Side-chain replacements in a nanobody against an anuran SOCS box protein

The nanobody covers a surface of the target in which strands rich in arginine lie beside loops that present tryptophan and phenylalanine rings. The target is a SOCS box domain-containing protein from Anura (frogs and toads), and the sequence used may be a single domain of it. All structures and binding outcomes here come from computation, and none has been measured.

Target sequence: MKTKVITIHVHCFRLELWEVTRLPCYWGNLDKYQAEILLLGHPDGTFLLRNSSQEGCAFAVTFRRKGCTRHARVQYREKYFSFPWGSIHSPTIDNLLKQYNDPKICTFFEPLLAKPLNRTTALSLQELCRAAVNAAIPYNTISQLTLPRAMKQYLLDYHYKDILSGNKEDSL

Starting nanobody: DVQLQASGGGSVQAGGSLRLSCVASQNILSFEFMGWYRQVPGSQRERVALISDEGTFYAGSVEGRFTISRDNAKNSIYLQMNNLKPEDSAVYYCRAGDYNGYWGQGTQVTVSS

Numbering runs sequentially along each chain and follows no antibody scheme. In the starting complex, binder Phe33, Leu50 and Ser52 meet an aromatic patch formed by target Trp85, Phe108 and Phe109. In CDR3, binder Tyr99 lies among target Phe63, Arg70, Trp85, Phe109 and Pro111, while Asn100 hydrogen-bonds to target His71 and Arg73. Salt bridges join binder Glu32 to target Arg65 and Arg70, binder Glu54 to target Lys66, and binder Arg47 to target Glu110. Each variant is made from, and compared with, the baseline, meaning the best design up to that point.

Variant 1 combines F33M in CDR1 with R95L in CDR3 and is predicted to bind better. Binder Met33 keeps the contacts that phenylalanine made with target Trp85 and Phe109. Binder Arg95 only grazed target Pro84 and Trp85, whereas leucine rests against Trp85, and a nonpolar side chain plausibly suits that ring better. The pose also shifts: binder Tyr37 reaches target Trp85, Gln44 reaches target His89, and the Gly101 backbone hydrogen-bonds to target Arg73, while Glu32 loses its salt bridge to target Arg65. The gain cannot be assigned to either replacement alone, and both enter the baseline.

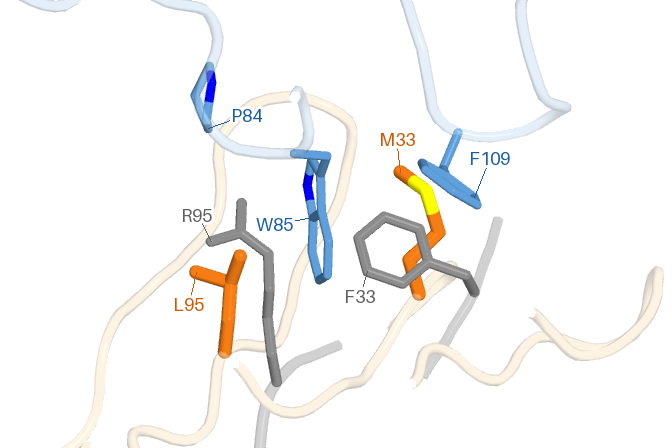
F33M and R95L near target Pro84, Trp85 and Phe109, with old side chains in gray, new ones in orange and target residues in blue. In every panel, a dashed line is a polar contact in that particular model; the text goes by what most predictions agree on, which may be fewer bonds.

Variant 2 carries M33E and M34W, both in CDR1, and its predicted affinity is lower. The complex cannot be placed reliably, so the new contacts are unknown. Glutamate would put a charge where binder Met33 lies against target Trp85 and Phe109. Binder Met34 hardly reaches Trp85 and usually faces the nanobody core, where tryptophan may not fit. Neither replacement is kept.

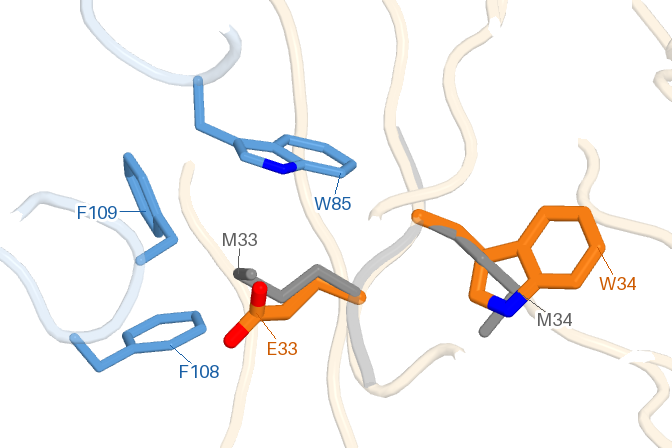
M33E and M34W laid onto the earlier design's pose, with target Trp85, Phe108 and Phe109.

In variant 3, G35W in CDR1 accompanies Y99I in CDR3, and predicted binding is much weaker, with no dependable pose. In the baseline, binder Tyr99 contacts target Phe63, Arg70, Ala72, Phe109 and Glu110 and hydrogen-bonds to the backbone of target Phe108. Isoleucine has neither the ring nor the hydroxyl for this role. Tryptophan at binder position 35 may also crowd target Trp85, which the glycine just brushes. The baseline is unchanged.

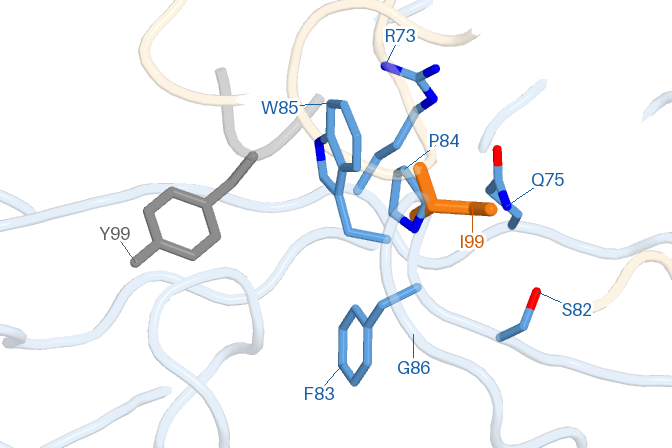
Y99I laid onto the earlier design's pose, with target residues including Arg73, Pro84 and Trp85.

Variant 4 pairs G35M with Y102L in CDR3 and is predicted to bind worse. Its placement is uncertain. Methionine again adds bulk beside target Trp85, where space may be limited. Binder Tyr102 has no stable target contact, so any cost of replacing it would probably be indirect, through the shape of CDR3. The pair is dropped.

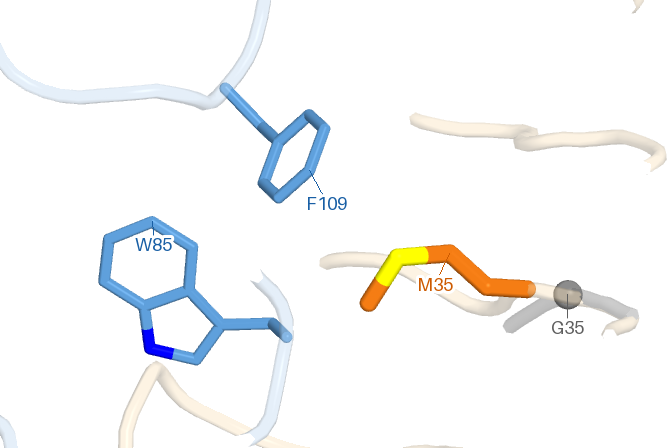
G35M beside target Trp85 and Phe109.

Variant 5, with G55Y in CDR2 and Y102A, is predicted to impair binding severely and yields no trustworthy pose. Binder Gly55 makes only a glancing contact with target Phe108, so lost contacts do not explain the result. The glycine may permit a turn that tyrosine disfavors, or Tyr102 may support CDR3. Neither replacement is adopted.

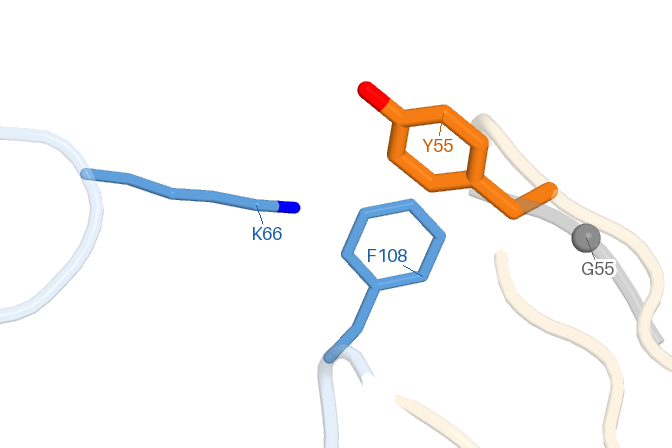
G55Y near target Lys66 and Phe108.

Variant 6 contains Y99R alone and is predicted to be highly damaging. No reliable complex emerges. The replacement removes the ring that lies against target Phe63 and Phe109 and would bring a positive charge close to target Arg70. This isolates binder position 99 as sensitive, and tyrosine stays.

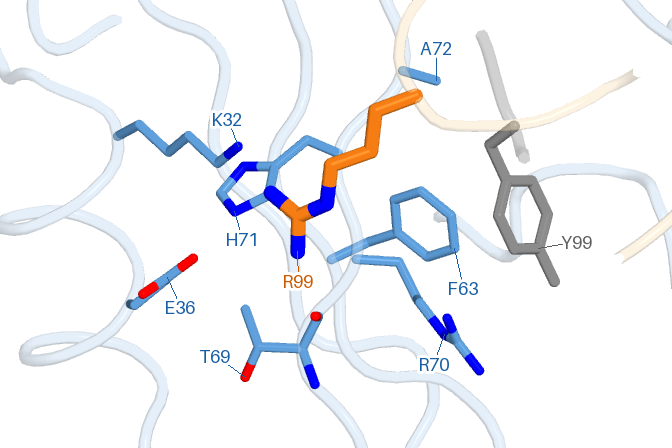
Y99R laid onto the earlier design's pose, with target residues including Phe63, Arg70, His71 and Ala72.

Variant 7 introduces L95F, which is predicted to be tolerated, with binding about the same. Phenylalanine rests against target Trp85 as leucine does. The pose moves, bringing binder Glu32 against target Phe109 and letting binder Asn100 hydrogen-bond to the backbone of target His71, but no net gain follows. The site appears to accept either an aliphatic or an aromatic group, and the baseline retains leucine.

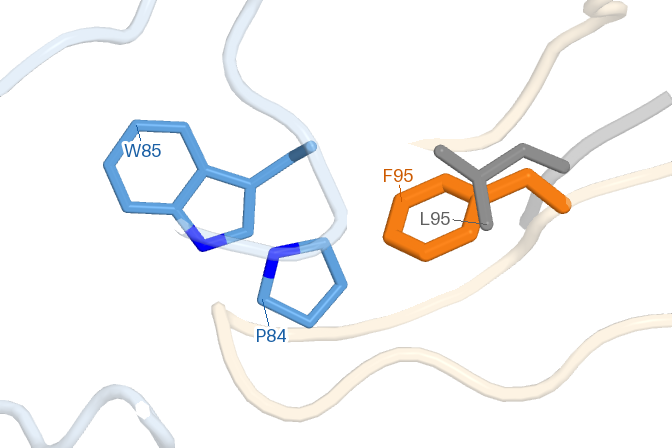
L95F beside target Pro84 and Trp85.

Variant 8 makes the CDR2 replacements S52R and F57D, and predicted binding is weaker. In the baseline, binder Ser52 touches target Phe108 and binder Phe57 touches target Phe109. The variant's pose is unresolved, but a long cation and a carboxylate are plausibly poor partners for these nonpolar rings in this setting. Both are discarded.

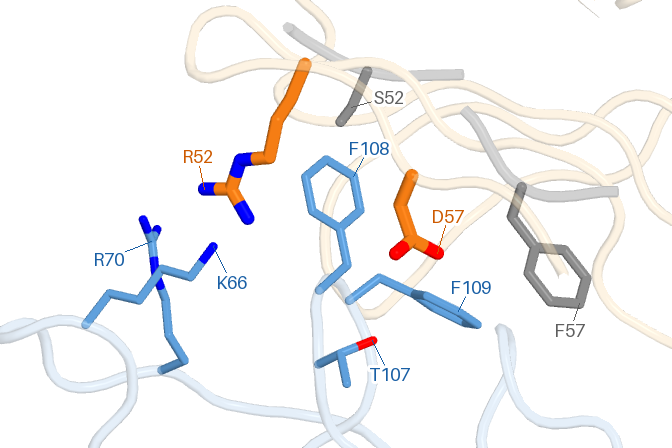
S52R and F57D with target residues including Lys66, Arg70, Phe108 and Phe109.

With Y99L, variant 9 is predicted to bind far worse and cannot be positioned with confidence. Leucine preserves nonpolar character, but it is shorter than tyrosine and cannot supply the side-chain hydrogen bond to the backbone of target Phe108. Hydrophobicity alone therefore seems insufficient at binder position 99, and the baseline stands.

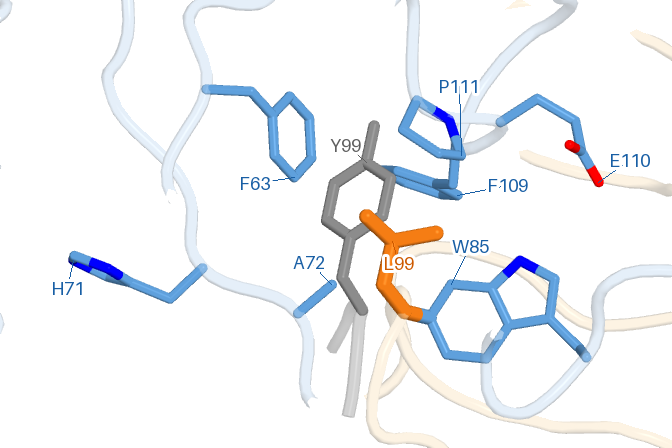
Y99L among target residues including Phe63, Ala72, Trp85 and Phe109.

Variant 10 carries Y99G, and its predicted affinity is much lower, again without a settled pose. Glycine gives up all the side-chain contacts with target Phe63, Arg70 and Phe109 and may also loosen CDR3. Since it adds no bulk or charge, the result suggests that losing tyrosine is costly in itself. It is not carried forward.

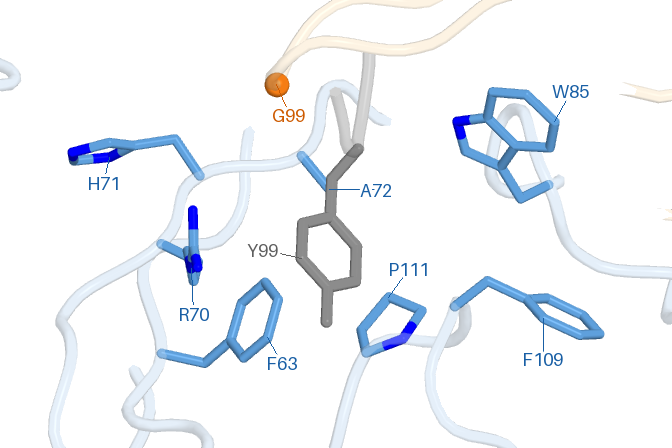
Y99G laid onto the earlier design's pose, with target residues including Phe63, Arg70, Trp85 and Phe109.

Variant 11 combines the reversion M33F with N100W in CDR3 and is predicted to improve binding. Binder Phe33 meets target Trp85 and Phe109, as methionine did. Binder Asn100 lay against target Ala72 and Arg73 and hydrogen-bonded to the Arg73 backbone. Tryptophan still contacts both, extends to target Gln54, Ala60 and His71, and hydrogen-bonds to Gln54. Its backbone also forms hydrogen bonds with target Arg73 and the His71 backbone. Nearby, binder Phe57 takes over from Ser52 in contacting target Phe108. The broad indole, which can both cover surface and donate a hydrogen bond, is a plausible source of the gain, although it is not tested alone. Both replacements join the baseline.

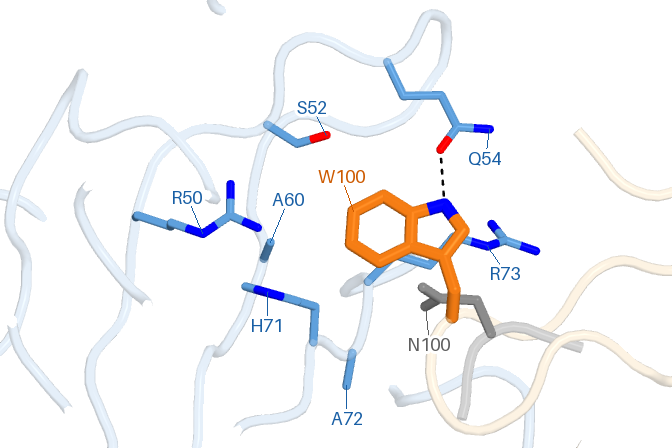
N100W with target residues including Gln54, Ala60, His71, Ala72 and Arg73.

Variant 12, carrying L95R and W100G, is predicted to bind much worse, and its arrangement on the target is undetermined. Arginine returns a charge to the place where binder Leu95 meets target Pro84 and Trp85. Glycine removes the indole that spans target Gln54, Ala60 and His71 through Arg73. Either loss could contribute, and the baseline keeps leucine and tryptophan.

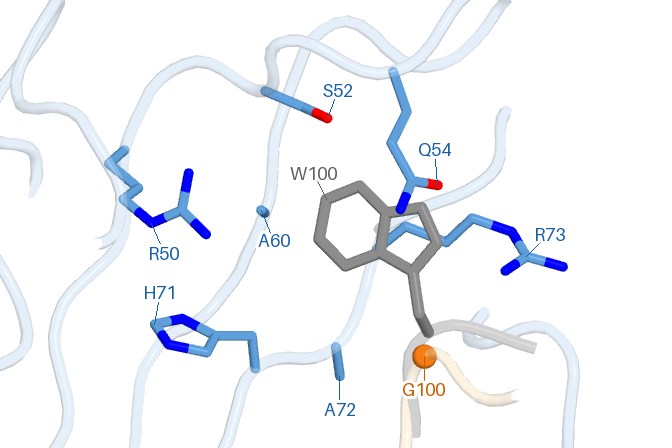
W100G with target residues including Gln54, Ala60, His71 and Arg73.

Variant 13 makes the single CDR2 replacement I51R, which is predicted to be advantageous. Neither isoleucine nor arginine holds a persistent contact with the target, so direct contacts do not explain the gain. Binder Glu54 does acquire a salt bridge to target Arg65, which may reflect a small adjustment of CDR2. Arg51 becomes part of the baseline.

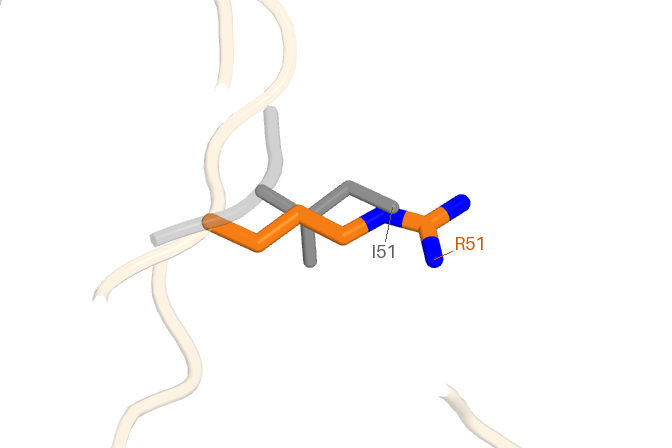
I51R, with no target residue close enough to be drawn.

For variant 14, with G101N in CDR3, predicted binding is far weaker. The backbone of binder Gly101 hydrogen-bonds to target Arg73, whereas asparagine only skims target Arg73, Pro84 and Trp85. Binder Trp100 also loses its backbone hydrogen bond to Arg73, and Leu95 loses contact with Pro84. New interactions of binder Gln44, Glu54 and Tyr99, with target His89, Lys66 and Arg65 respectively, do not compensate. Glycine probably lets the loop approach Arg73 closely, and it is retained.

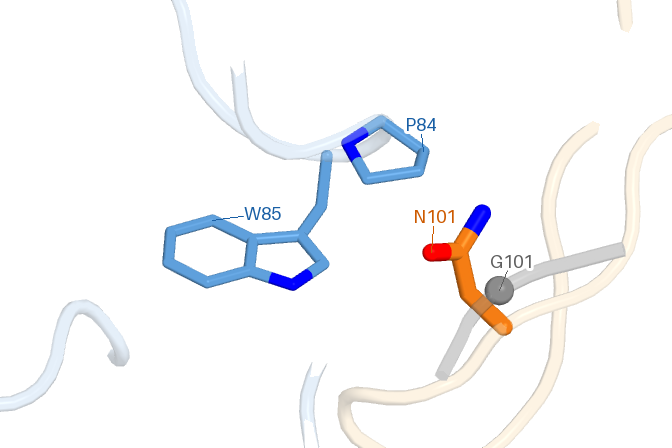
G101N beside target Pro84 and Trp85.

Variant 15 joins F33A with Y99D and is predicted to be strongly damaging, with no credible pose. Alanine would shorten the reach of binder position 33 toward target Phe109. In this baseline, binder Tyr99 lies against target Phe63, Arg70 and Trp85 and hydrogen-bonds to target Arg65, Trp85 and the Phe109 backbone. Aspartate might complement the arginines in charge, but it cannot fill the space of the ring. The pair is rejected.

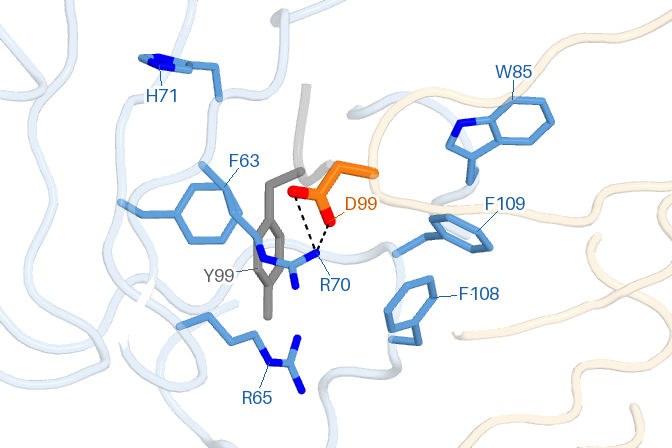
Y99D among target residues including Phe63, Arg65, Arg70, Trp85 and Phe109.

Variant 16 combines S52R and E54G in CDR2, and predicted affinity falls sharply. The binding mode is unclear. Binder Glu54 forms salt bridges with target Arg65 and Lys66 and contacts target Phe108, and glycine would forfeit these interactions. Arginine in place of binder Ser52, which lightly touches target Phe108 and Phe109, adds bulk and positive charge near the same basic patch. The baseline is unchanged.

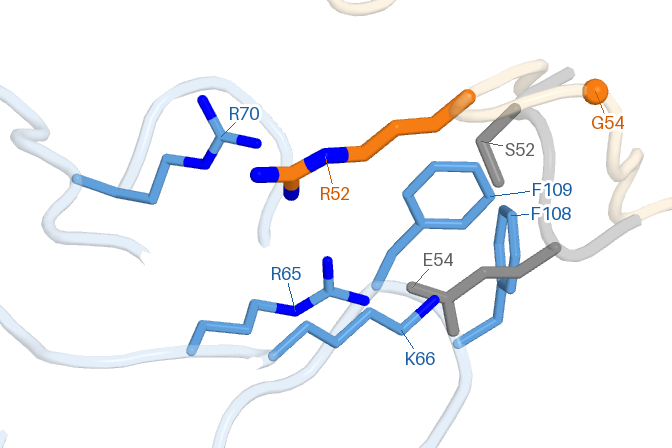
S52R and E54G with target Arg65, Lys66, Arg70, Phe108 and Phe109.

The best design overall is variant 13, which differs from the starting nanobody by I51R, R95L and N100W. It is predicted to bind far better than the start, although confidence in its modelled interface is only moderate.

Final nanobody: DVQLQASGGGSVQAGGSLRLSCVASQNILSFEFMGWYRQVPGSQRERVALRSDEGTFYAGSVEGRFTISRDNAKNSIYLQMNNLKPEDSAVYYCLAGDYWGYWGQGTQVTVSS

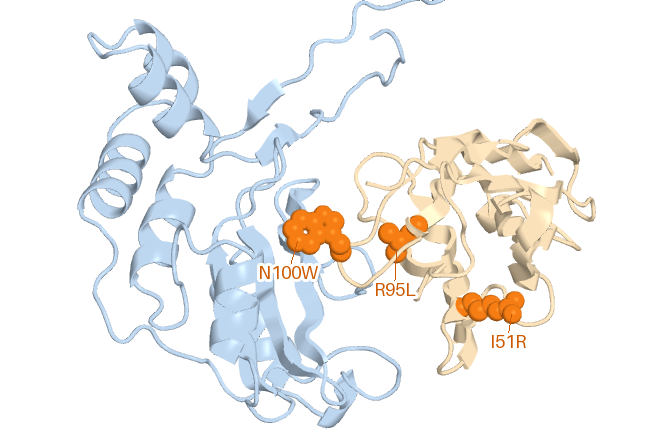
The whole final complex, with the target in pale blue, the binder in pale orange and side chains that differ from the start as orange spheres.

The predictions favor a binder whose CDR3 carries the interface. Position 99 favors tyrosine, which offers a ring and a hydroxyl among target Phe63, Arg65, Arg70 and Trp85; other aromatic residues are untested. Position 100 appears to suit tryptophan, spread across target Gln54, Ala60 and His71 through Arg73, and position 101 favors glycine, whose backbone reaches Arg73. Leucine or phenylalanine at binder position 95 covers target Trp85, and phenylalanine or methionine at position 33 meets target Phe109. Around this center, acidic binder residues 32 and 54 complement target Arg65, Lys66 and Arg70. Framework Tyr37, Arg47 and Trp103 add contacts with target Trp85, Glu110 and Pro84, respectively, and Arg51 seems to help indirectly.

The clearest changes to avoid, on these predictions, are aliphatic, charged or glycine replacements of binder Tyr99, and asparagine in place of Gly101. Evidence from paired replacements argues more tentatively against bulk at binder positions 34, 35 and 55, new charges at 33, 52, 57 and 95, and removal of Glu54, Trp100 or Tyr102.